Biochemist: The target is a DUF4351 domain-containing protein from Gammaproteobacteria.

Target sequence: MGYMAIYKRESFAKGIEQGIERGIEQGIERGIDKGRAATLRKQLQLKFRDLNADVLARLDNASETELELWTERILFADSVEAVFEG

Starting minibinder: SEEAIAADEANPEEAVRRWNRTLGRIRDLLLAWIALEKEEAAEAGGEGGEAKLRHMESVKNYWLAVVLRRVRSETRNPRVHRRLREVLAELRAA

Backbone model:
């Protein structure tokens, strides 16, 4: 890999990171909350497969604050319980 | 957090292995979710399908930002951050 190829890859990667940072505020404000329970359910099913009735009920009854917290947790959680309990 | 960074720096080779595994699992999960959303958008078609894709892009960008913030808060390891940027670029292009 030549010097110019390394330099271009690193500059491109920095641009991606900066663009994602700007997207945080825009994505949050543009109604990402709508359908968040449905999106989280799909992610839970993809990651952990079958969800029992208690989990589905928690999603249906979740507050905006709970959905926000669980959405951040699911990417790193090792179990359904870790998403809800921390 | 300063505690997470300190723990990460105490064993940087293990940190790289752990983070590569974690970031790989996140990439695979989000790619699977993106594929599912695209199938549903194609089935809906028309304006409904276009709205589904716009919603998917908003959710995707939010989750990429969550990953970026979490990695920054837990490690300064340059090999982990290089892997992070590779994963973020792949997911944005998807």
């Amino acid at each position: 890999m030549g010097y110019m190829a390394i330099y271009k890859r690193e500059s491109f990667a920095k641009g991606i990171e900066q663009g994602i940072e700007r997207g945080i505020e825009q994505g949050i404000e543009r109604g990402i909350d709508k359908g968040r329970a449905a999106t989280l359910r799909k992610q839970l099913q993809l990651k952990f497969r079958d969800l029992n009735a208690d989990v589905l009920a928690r999603l249906d009854n979740a507050s905006e604050t709970e959905l926000e917290l669980w959405t951040e947790r699911i990417l790193f959680a090792d179990s359904v319980e870790a998403v809800f309990e921390g | 957090s300063e505690e997470a960074i300190a723990a990460d720096e105490a064993n940087p080779e293990e940190a790289v292995r752990r983070w590569n595994r974690t970031l790989g699992r996140i990439r695979d999960l989000l790619l699977a979710w993106i594929a599912l959303e695209k199938e549903e958008a194609a089935e809906a078609g028309g304006e409904g399908g276009e709205a589904k894709l716009r919603h998917m892009e908003s959710v995707k960008n939010y989750w990429l930002a969550v990953v970026l913030r979490r990695v920054r808060s837990e490690t300064r390891n340059p090999r982990v951050h290089r892997r992070l940027r590779e994963v973020l670029a792949e997911l944005r292009a998807a």

Structural biologist: All structures and binding effects here are computed predictions, not measurements.

Biochemist: What does Glu37Leu/Val59Ala do? Binder Glu37 forms a salt bridge with target Lys42, and Val59 rests against target Ile32.

Structural biologist: Predicted affinity falls. Leu37 only grazes Lys42, Ala59 has no steady contact, and binder Trp63 loses its hydrogen bond to the backbone of target Thr71. Either the lost charge pair or the reduced packing could be responsible. The starting design remains our template, the best so far.

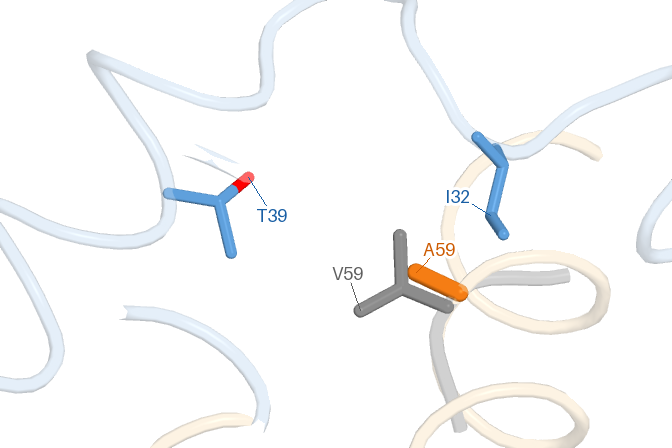
Val59Ala near target Ile32 and Thr39, with the old side chain gray, the new one orange and target residues blue. The close-ups each come from a single predicted structure, whose polar contacts are dashed; some don't hold up in repeat predictions, and the text doesn't count them.

Biochemist: And Leu29Lys/Ala32Leu? Binder Leu29 lies against target Gln43, Leu46 and Lys47, while Ala32 just reaches Leu46.

Structural biologist: Computed binding goes down sharply. The model cannot place this mutant reliably, so repulsion from Lys47 and crowding at Leu46 are only guesses.

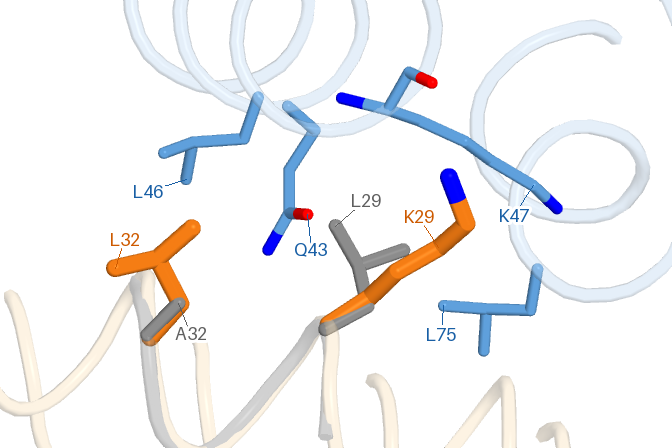
Leu29Lys/Ala32Leu laid onto the template's pose, near target Gln43, Leu46 and Lys47.

Biochemist: In Trp33Asn/Trp63Phe, both tryptophans touch target Thr39 and Gln43. Trp33 also meets target Leu46, and Trp63 target Thr71 and Leu75. What happens?

Structural biologist: Predicted affinity holds about level, and the template stays. Asn33 hydrogen-bonds to Gln43 and still touches Leu46, while Phe63 keeps the packing but not the backbone hydrogen bond. Neither site appears to require tryptophan.

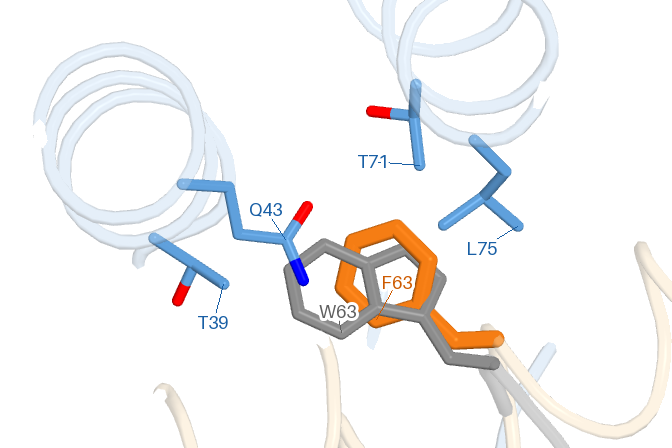
Trp63Phe among target Thr39, Gln43, Thr71 and Leu75.

Biochemist: What about Leu29Phe/Tyr62Phe? Leu29 contacts target Gln43, Leu46 and Lys47, and Tyr62 target Ile28, Ile32 and Thr71.

Structural biologist: This mutant is more likely to bind, by the model, and becomes the template. Phe29 keeps Leu46 and Lys47 and reaches target Ile74 and Leu75, while Phe62 lies against target Thr71 and Glu72. A ring spanning two target helices plausibly buries more nonpolar surface, but neither mutation can be credited alone.

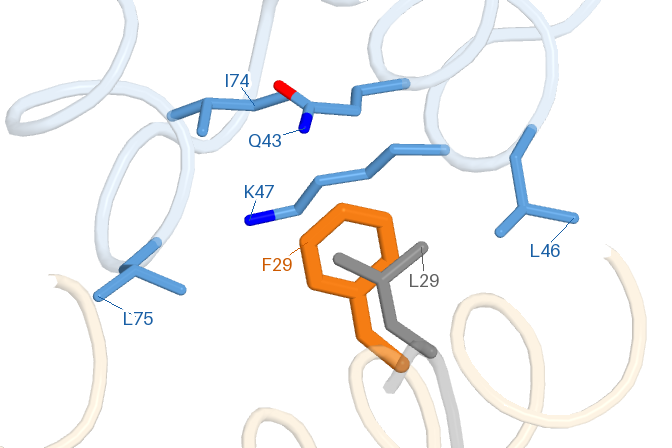
Leu29Phe with target Gln43, Leu46, Lys47, Ile74 and Leu75.

Biochemist: How does Val59Gln/Asn61Asp fare? Val59 now only brushes target Gln43, and Asn61 has no steady partner.

Structural biologist: Computed binding goes down. Gln59 skims target Gln43 and Thr71, and Asp61 finds no partner either. The contacts do not explain the drop.

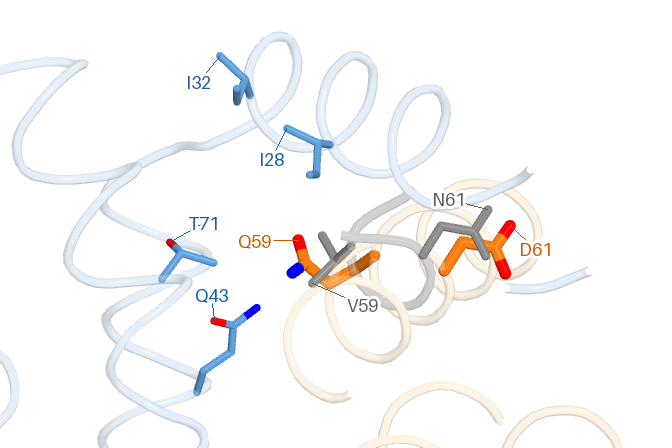
Val59Gln/Asn61Asp near target Ile28, Ile32, Gln43 and Thr71.

Biochemist: And Ser58Thr/Leu88Ala? Ser58 grazes target Ile32, and Leu88, on the binder's fourth helix, leans on target Ile20.

Structural biologist: The model makes it less likely to bind. Neither new residue holds a contact, the binder shifts, and its Arg72 loses a salt bridge to target Glu21. Alanine may be too short to cover Ile20, though Thr58 could contribute.

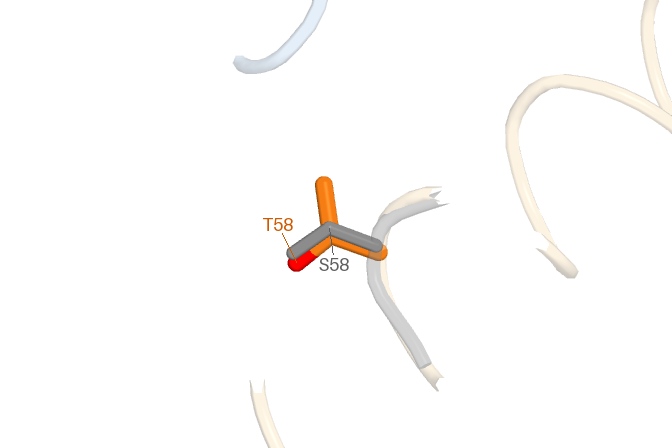
Ser58Thr, with the old binder laid onto the new pose.

Biochemist: Take Ala32Trp/Val66Phe. Binder Ala32 sits against target Leu46, and Val66 against target Glu72 and Leu75.

Structural biologist: Predicted affinity falls steeply, and no dependable pose emerges. Both small residues already meet the target, so there may be no room for one or both rings.

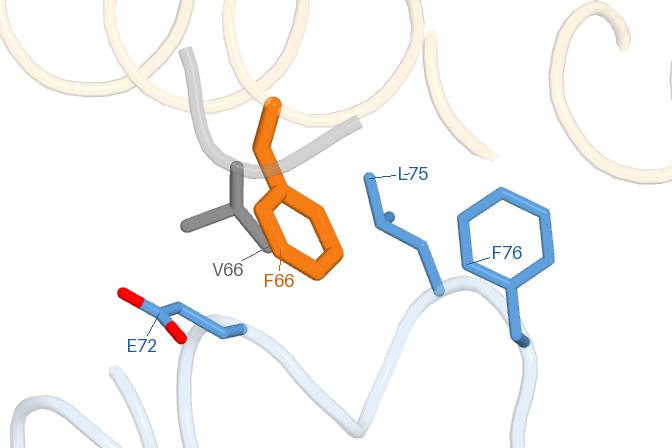
Val66Phe beside target Glu72, Leu75 and Phe76.

Biochemist: What of Phe29Glu/Leu88Asp? Phe29 spans target Leu46, Lys47, Ile74 and Leu75, and Leu88 covers target Ile20.

Structural biologist: Computed binding goes down. Glu29 forms a salt bridge with Lys47 but gives up the other partners, Asp88 leaves Ile20, and the pose shifts. The new charge pair apparently cannot repay the lost hydrophobic packing.

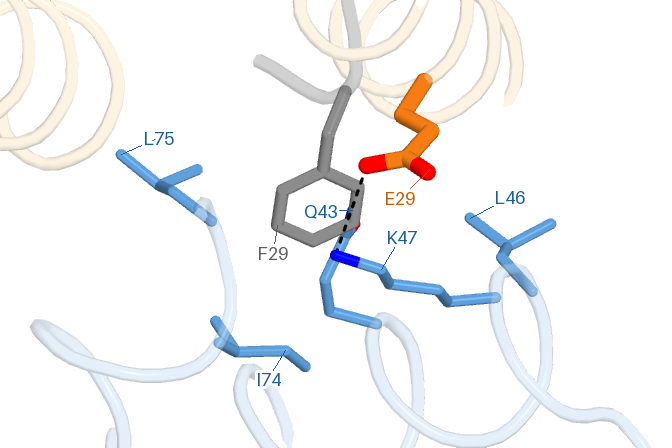
Phe29Glu with target Leu46, Lys47, Ile74 and Leu75.

Biochemist: Phe29Asn/Arg70Lys replaces that same ring, along with the arginine resting on target Phe76. The result?

Structural biologist: Binding is less likely, by the model. Lys70 still meets Phe76, but Asn29 retains only target Lys47. Losing the ring's nonpolar contacts seems the likelier cause in this template.

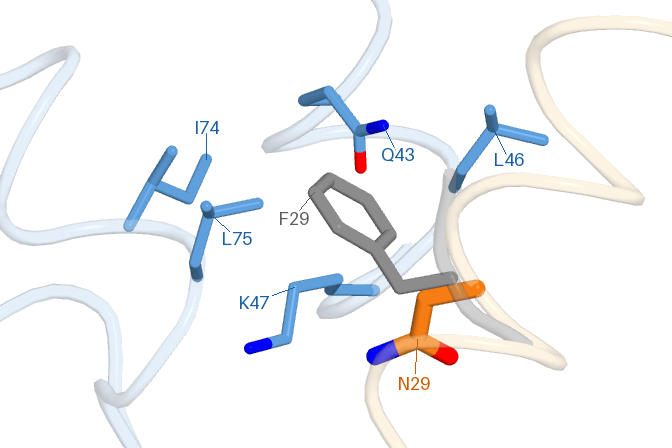
Phe29Asn near target Leu46, Lys47, Ile74 and Leu75.

Biochemist: And Ser58Ala/Trp63Gln? Ser58 brushes target Ile32. Trp63 touches target Gln43, Thr71, Ile74 and Leu75, and hydrogen-bonds to the Thr71 backbone.

Structural biologist: Predicted affinity rises greatly, making this the template. Gln63 keeps the backbone bond, adds a hydrogen bond to Gln43, and still lies against Thr71 and Leu75. Ala58 settles onto Ile32, and binder Leu30 and Trp33 regain target Leu75 and Thr39, respectively. Glutamine's amide can both donate and accept hydrogen bonds, which may let it link two target helices, while alanine suits a helix and a nonpolar neighbor. Their shares cannot be separated.

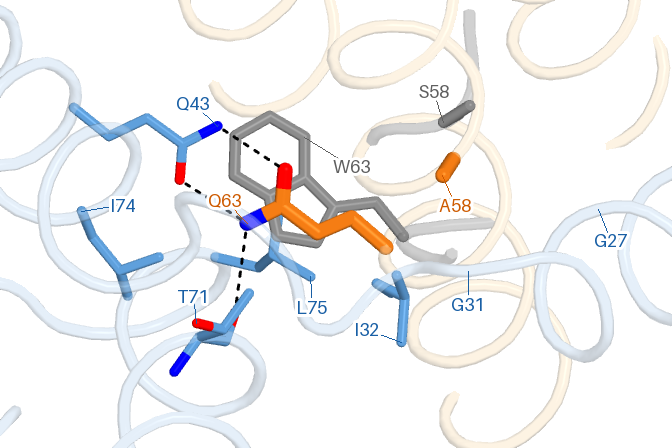
Ser58Ala/Trp63Gln with target Ile32, Gln43, Thr71 and Leu75.

Biochemist: What does Asn61Ala/Phe62Tyr do? Asn61 skims target Gly23 and Ile24, and Phe62 lies along target Glu68, Thr71 and Glu72.

Structural biologist: Computed binding hardly moves, so the template stays. Ala61 has no steady contact, while Tyr62 keeps the packing and hydrogen-bonds to Glu72. That bond may merely replace one to water.

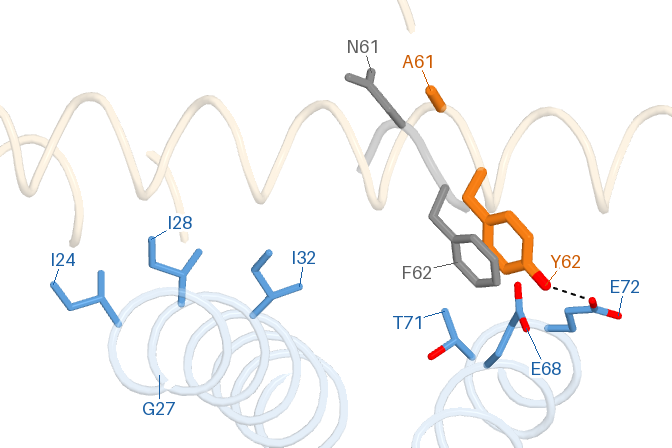
Asn61Ala/Phe62Tyr near target Ile24, Glu68, Thr71 and Glu72.

Biochemist: How about Glu37Gln/Val67Thr? Glu37 pairs with target Lys42, and Val67 lightly touches target Leu75 and Phe76.

Structural biologist: It is about as likely to bind, by the model. Gln37 only grazes Lys42, and Thr67 stays peripheral. This salt bridge looks dispensable, perhaps because binder Glu40 also pairs with Lys42.

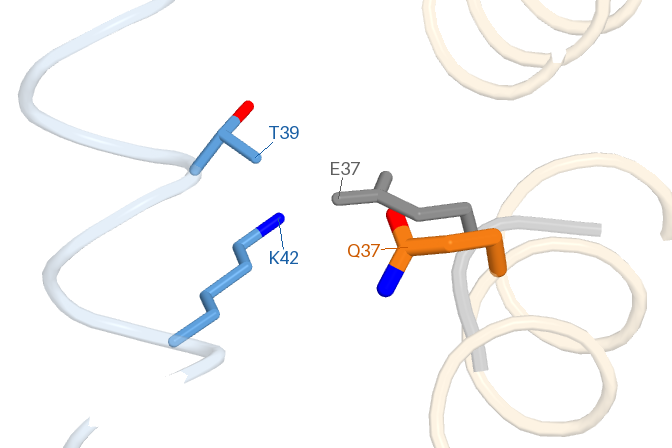
Glu37Gln beside target Thr39 and Lys42.

Biochemist: And Phe62Leu/Arg70Glu? Phe62 contacts target Glu68, Thr71 and Glu72, and Arg70 target Phe76.

Structural biologist: Predicted affinity is much the same. Leu62 makes only glancing contact, though binder Val67 now meets target Leu75, possibly compensating. Glu70 still rests on Phe76, suggesting that this contact uses the side chain's carbon stem, whatever its charge.

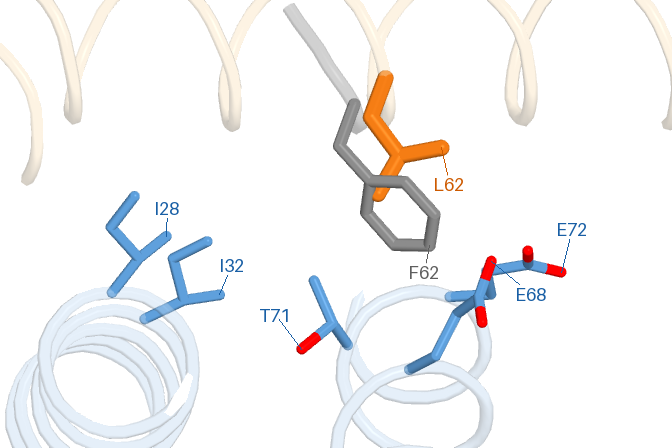
Phe62Leu with target Glu68, Thr71 and Glu72.

Biochemist: In Leu30Ile/Leu36Lys, binder Leu30 starts against target Leu75, and binder Leu36 just reaches target Lys42. What follows?

Structural biologist: There is no real change in computed binding. Ile30 preserves the hydrophobic contact, and Lys36 has no steady partner, so its charge probably stays in solvent.

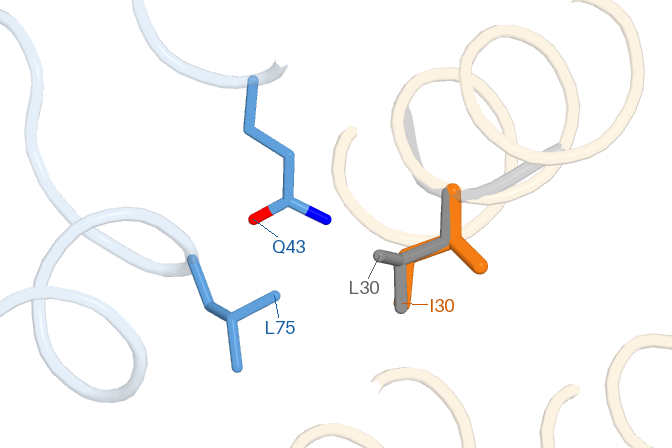
Leu30Ile near target Gln43 and Leu75.

Biochemist: What about Trp33His/His55Gln? Trp33 lies on target Thr39 and Gln43. His55 hydrogen-bonds to Thr39 and the backbone of target Gly35.

Structural biologist: The model finds binding about equally likely. His33 hydrogen-bonds to Gln43 and touches target Leu46, while Gln55 stays against Gly35 without either hydrogen bond. The gain may offset the losses, or these bonds may matter little.

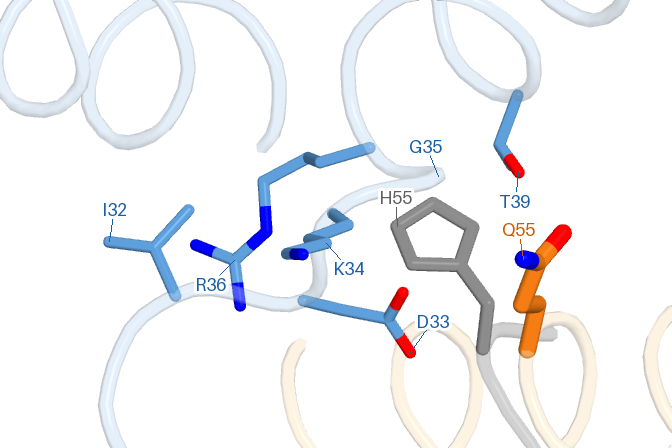
His55Gln beside target Gly35, Arg36 and Thr39.

Biochemist: And Ala58Gly/Arg72Lys? Ala58 touches target Ile32, and binder Arg72 forms a salt bridge with target Glu17.

Structural biologist: Predicted affinity stays roughly level. Gly58 scarcely reaches Ile32, and Lys72 pairs with target Glu21 instead. Either positive side chain seems to suit this acidic patch, and the alanine methyl appears nonessential.

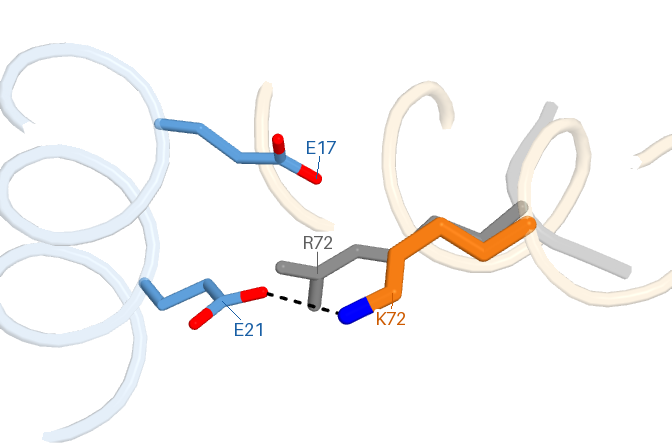
Arg72Lys with target Glu17 and Glu21.

Biochemist: How does Phe29Asn/Ala58Tyr fare? Phe29 now contacts target Gln43, Leu46, Lys47 and Ile74, and Ala58 target Ile32.

Structural biologist: Computed binding is essentially unchanged. Asn29 merely brushes Lys47, but Tyr58 lies against target Gly27 and Arg36, hydrogen-bonding to the latter. Asn29 also appears in an earlier losing mutant, so Tyr58 may compensate here, or the Gln63 template may depend less on the ring.

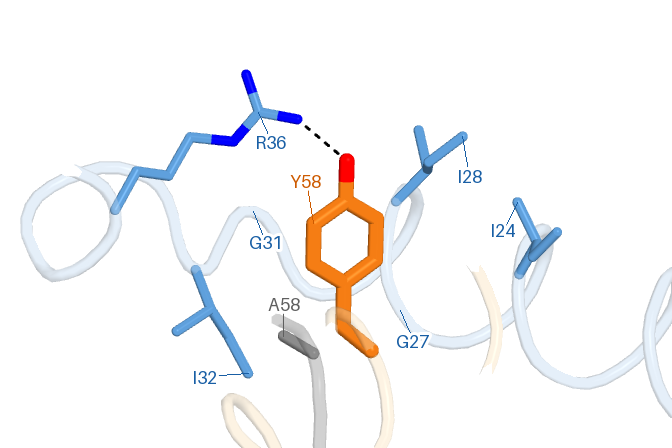
Ala58Tyr near target Gly27, Ile32 and Arg36.

Biochemist: What of Asn61Ser/Gln63Thr? Asn61 grazes target Gly23 and Ile24. Gln63 hydrogen-bonds to the target's Gln43 and Thr71 backbone, and touches its Leu75.

Structural biologist: Predicted affinity falls. Thr63 keeps only Leu75, Ser61 has no steady contact, and the binder shifts. Threonine is probably too short to reach Gln43 and Thr71, as glutamine, tryptophan and phenylalanine all do, though Ser61 could contribute.

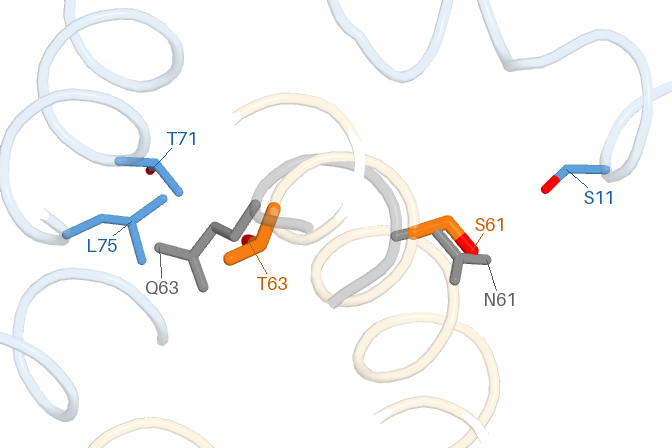
Asn61Ser/Gln63Thr near target Thr71 and Leu75, with the old binder laid onto the new pose.

Biochemist: And Ile5Ala/Val59Ile? Binder Ile5 has no steady target contact, and Val59 sits against target Thr39.

Structural biologist: Computed binding barely changes. Ile59 keeps Thr39 and adds target Ile32, and binder Trp19 meets target Phe76. A slightly larger hydrophobic residue seems to fit without clear benefit.

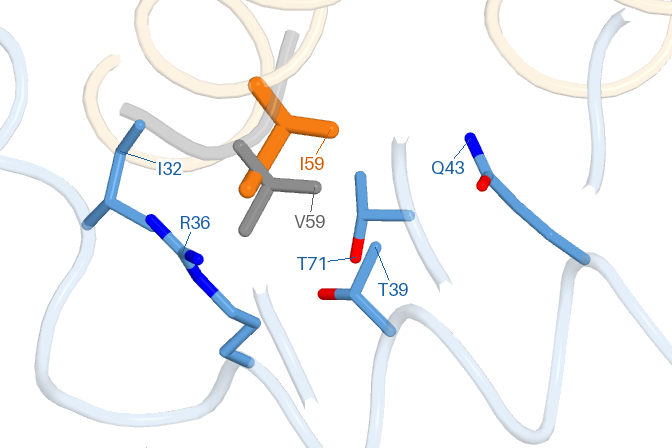
Val59Ile with target Ile32, Arg36 and Thr39.

Biochemist: Which design comes out best?

Structural biologist: The template carrying Leu29Phe/Ser58Ala/Tyr62Phe/Trp63Gln. Its interface is confidently predicted, and by the model it is far more likely to bind than the starting design.

Its sequence: SEEAIAADEANPEEAVRRWNRTLGRIRDFLLAWIALEKEEAAEAGGEGGEAKLRHMEAVKNFQLAVVLRRVRSETRNPRVHRRLREVLAELRAA

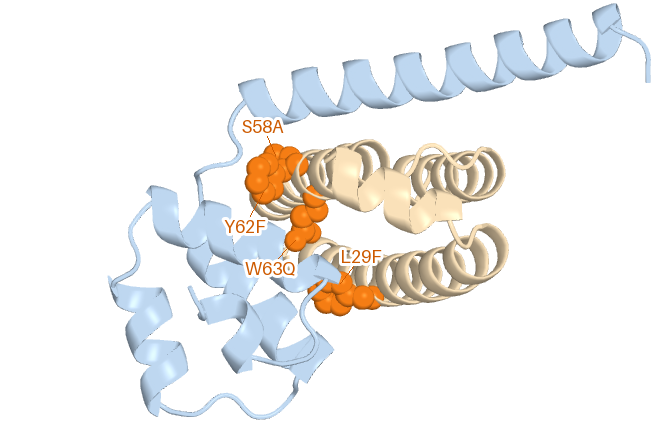
The whole final complex, with the target pale blue, the binder pale orange and side chains that differ from the start as orange spheres.

Biochemist: So what does this target want from a binder?

Structural biologist: The predictions favor hydrophobic cover over target Leu46, Ile74, Leu75 and Phe76, supplied by Ile26, Phe29, Leu30 and Val66 on the binder's second and third helices. At binder position 63 they favor a side chain reaching both target Gln43 and Thr71, with glutamine hydrogen-bonding to each in the best design. Around this core, binder Glu37 and Glu40 face target Lys42, while binder Arg69 and Arg72 pair with target Glu72 and Glu17. Binder positions 33, 62 and 70 tolerate varied side chains, and 59 suits valine or isoleucine.

Because the mutations come in pairs, the warnings are inferences. In the binder, the predictions disfavor charge at 29, added bulk at 32 or 66, a short side chain at 63, and replacing Leu88 with something small or acidic.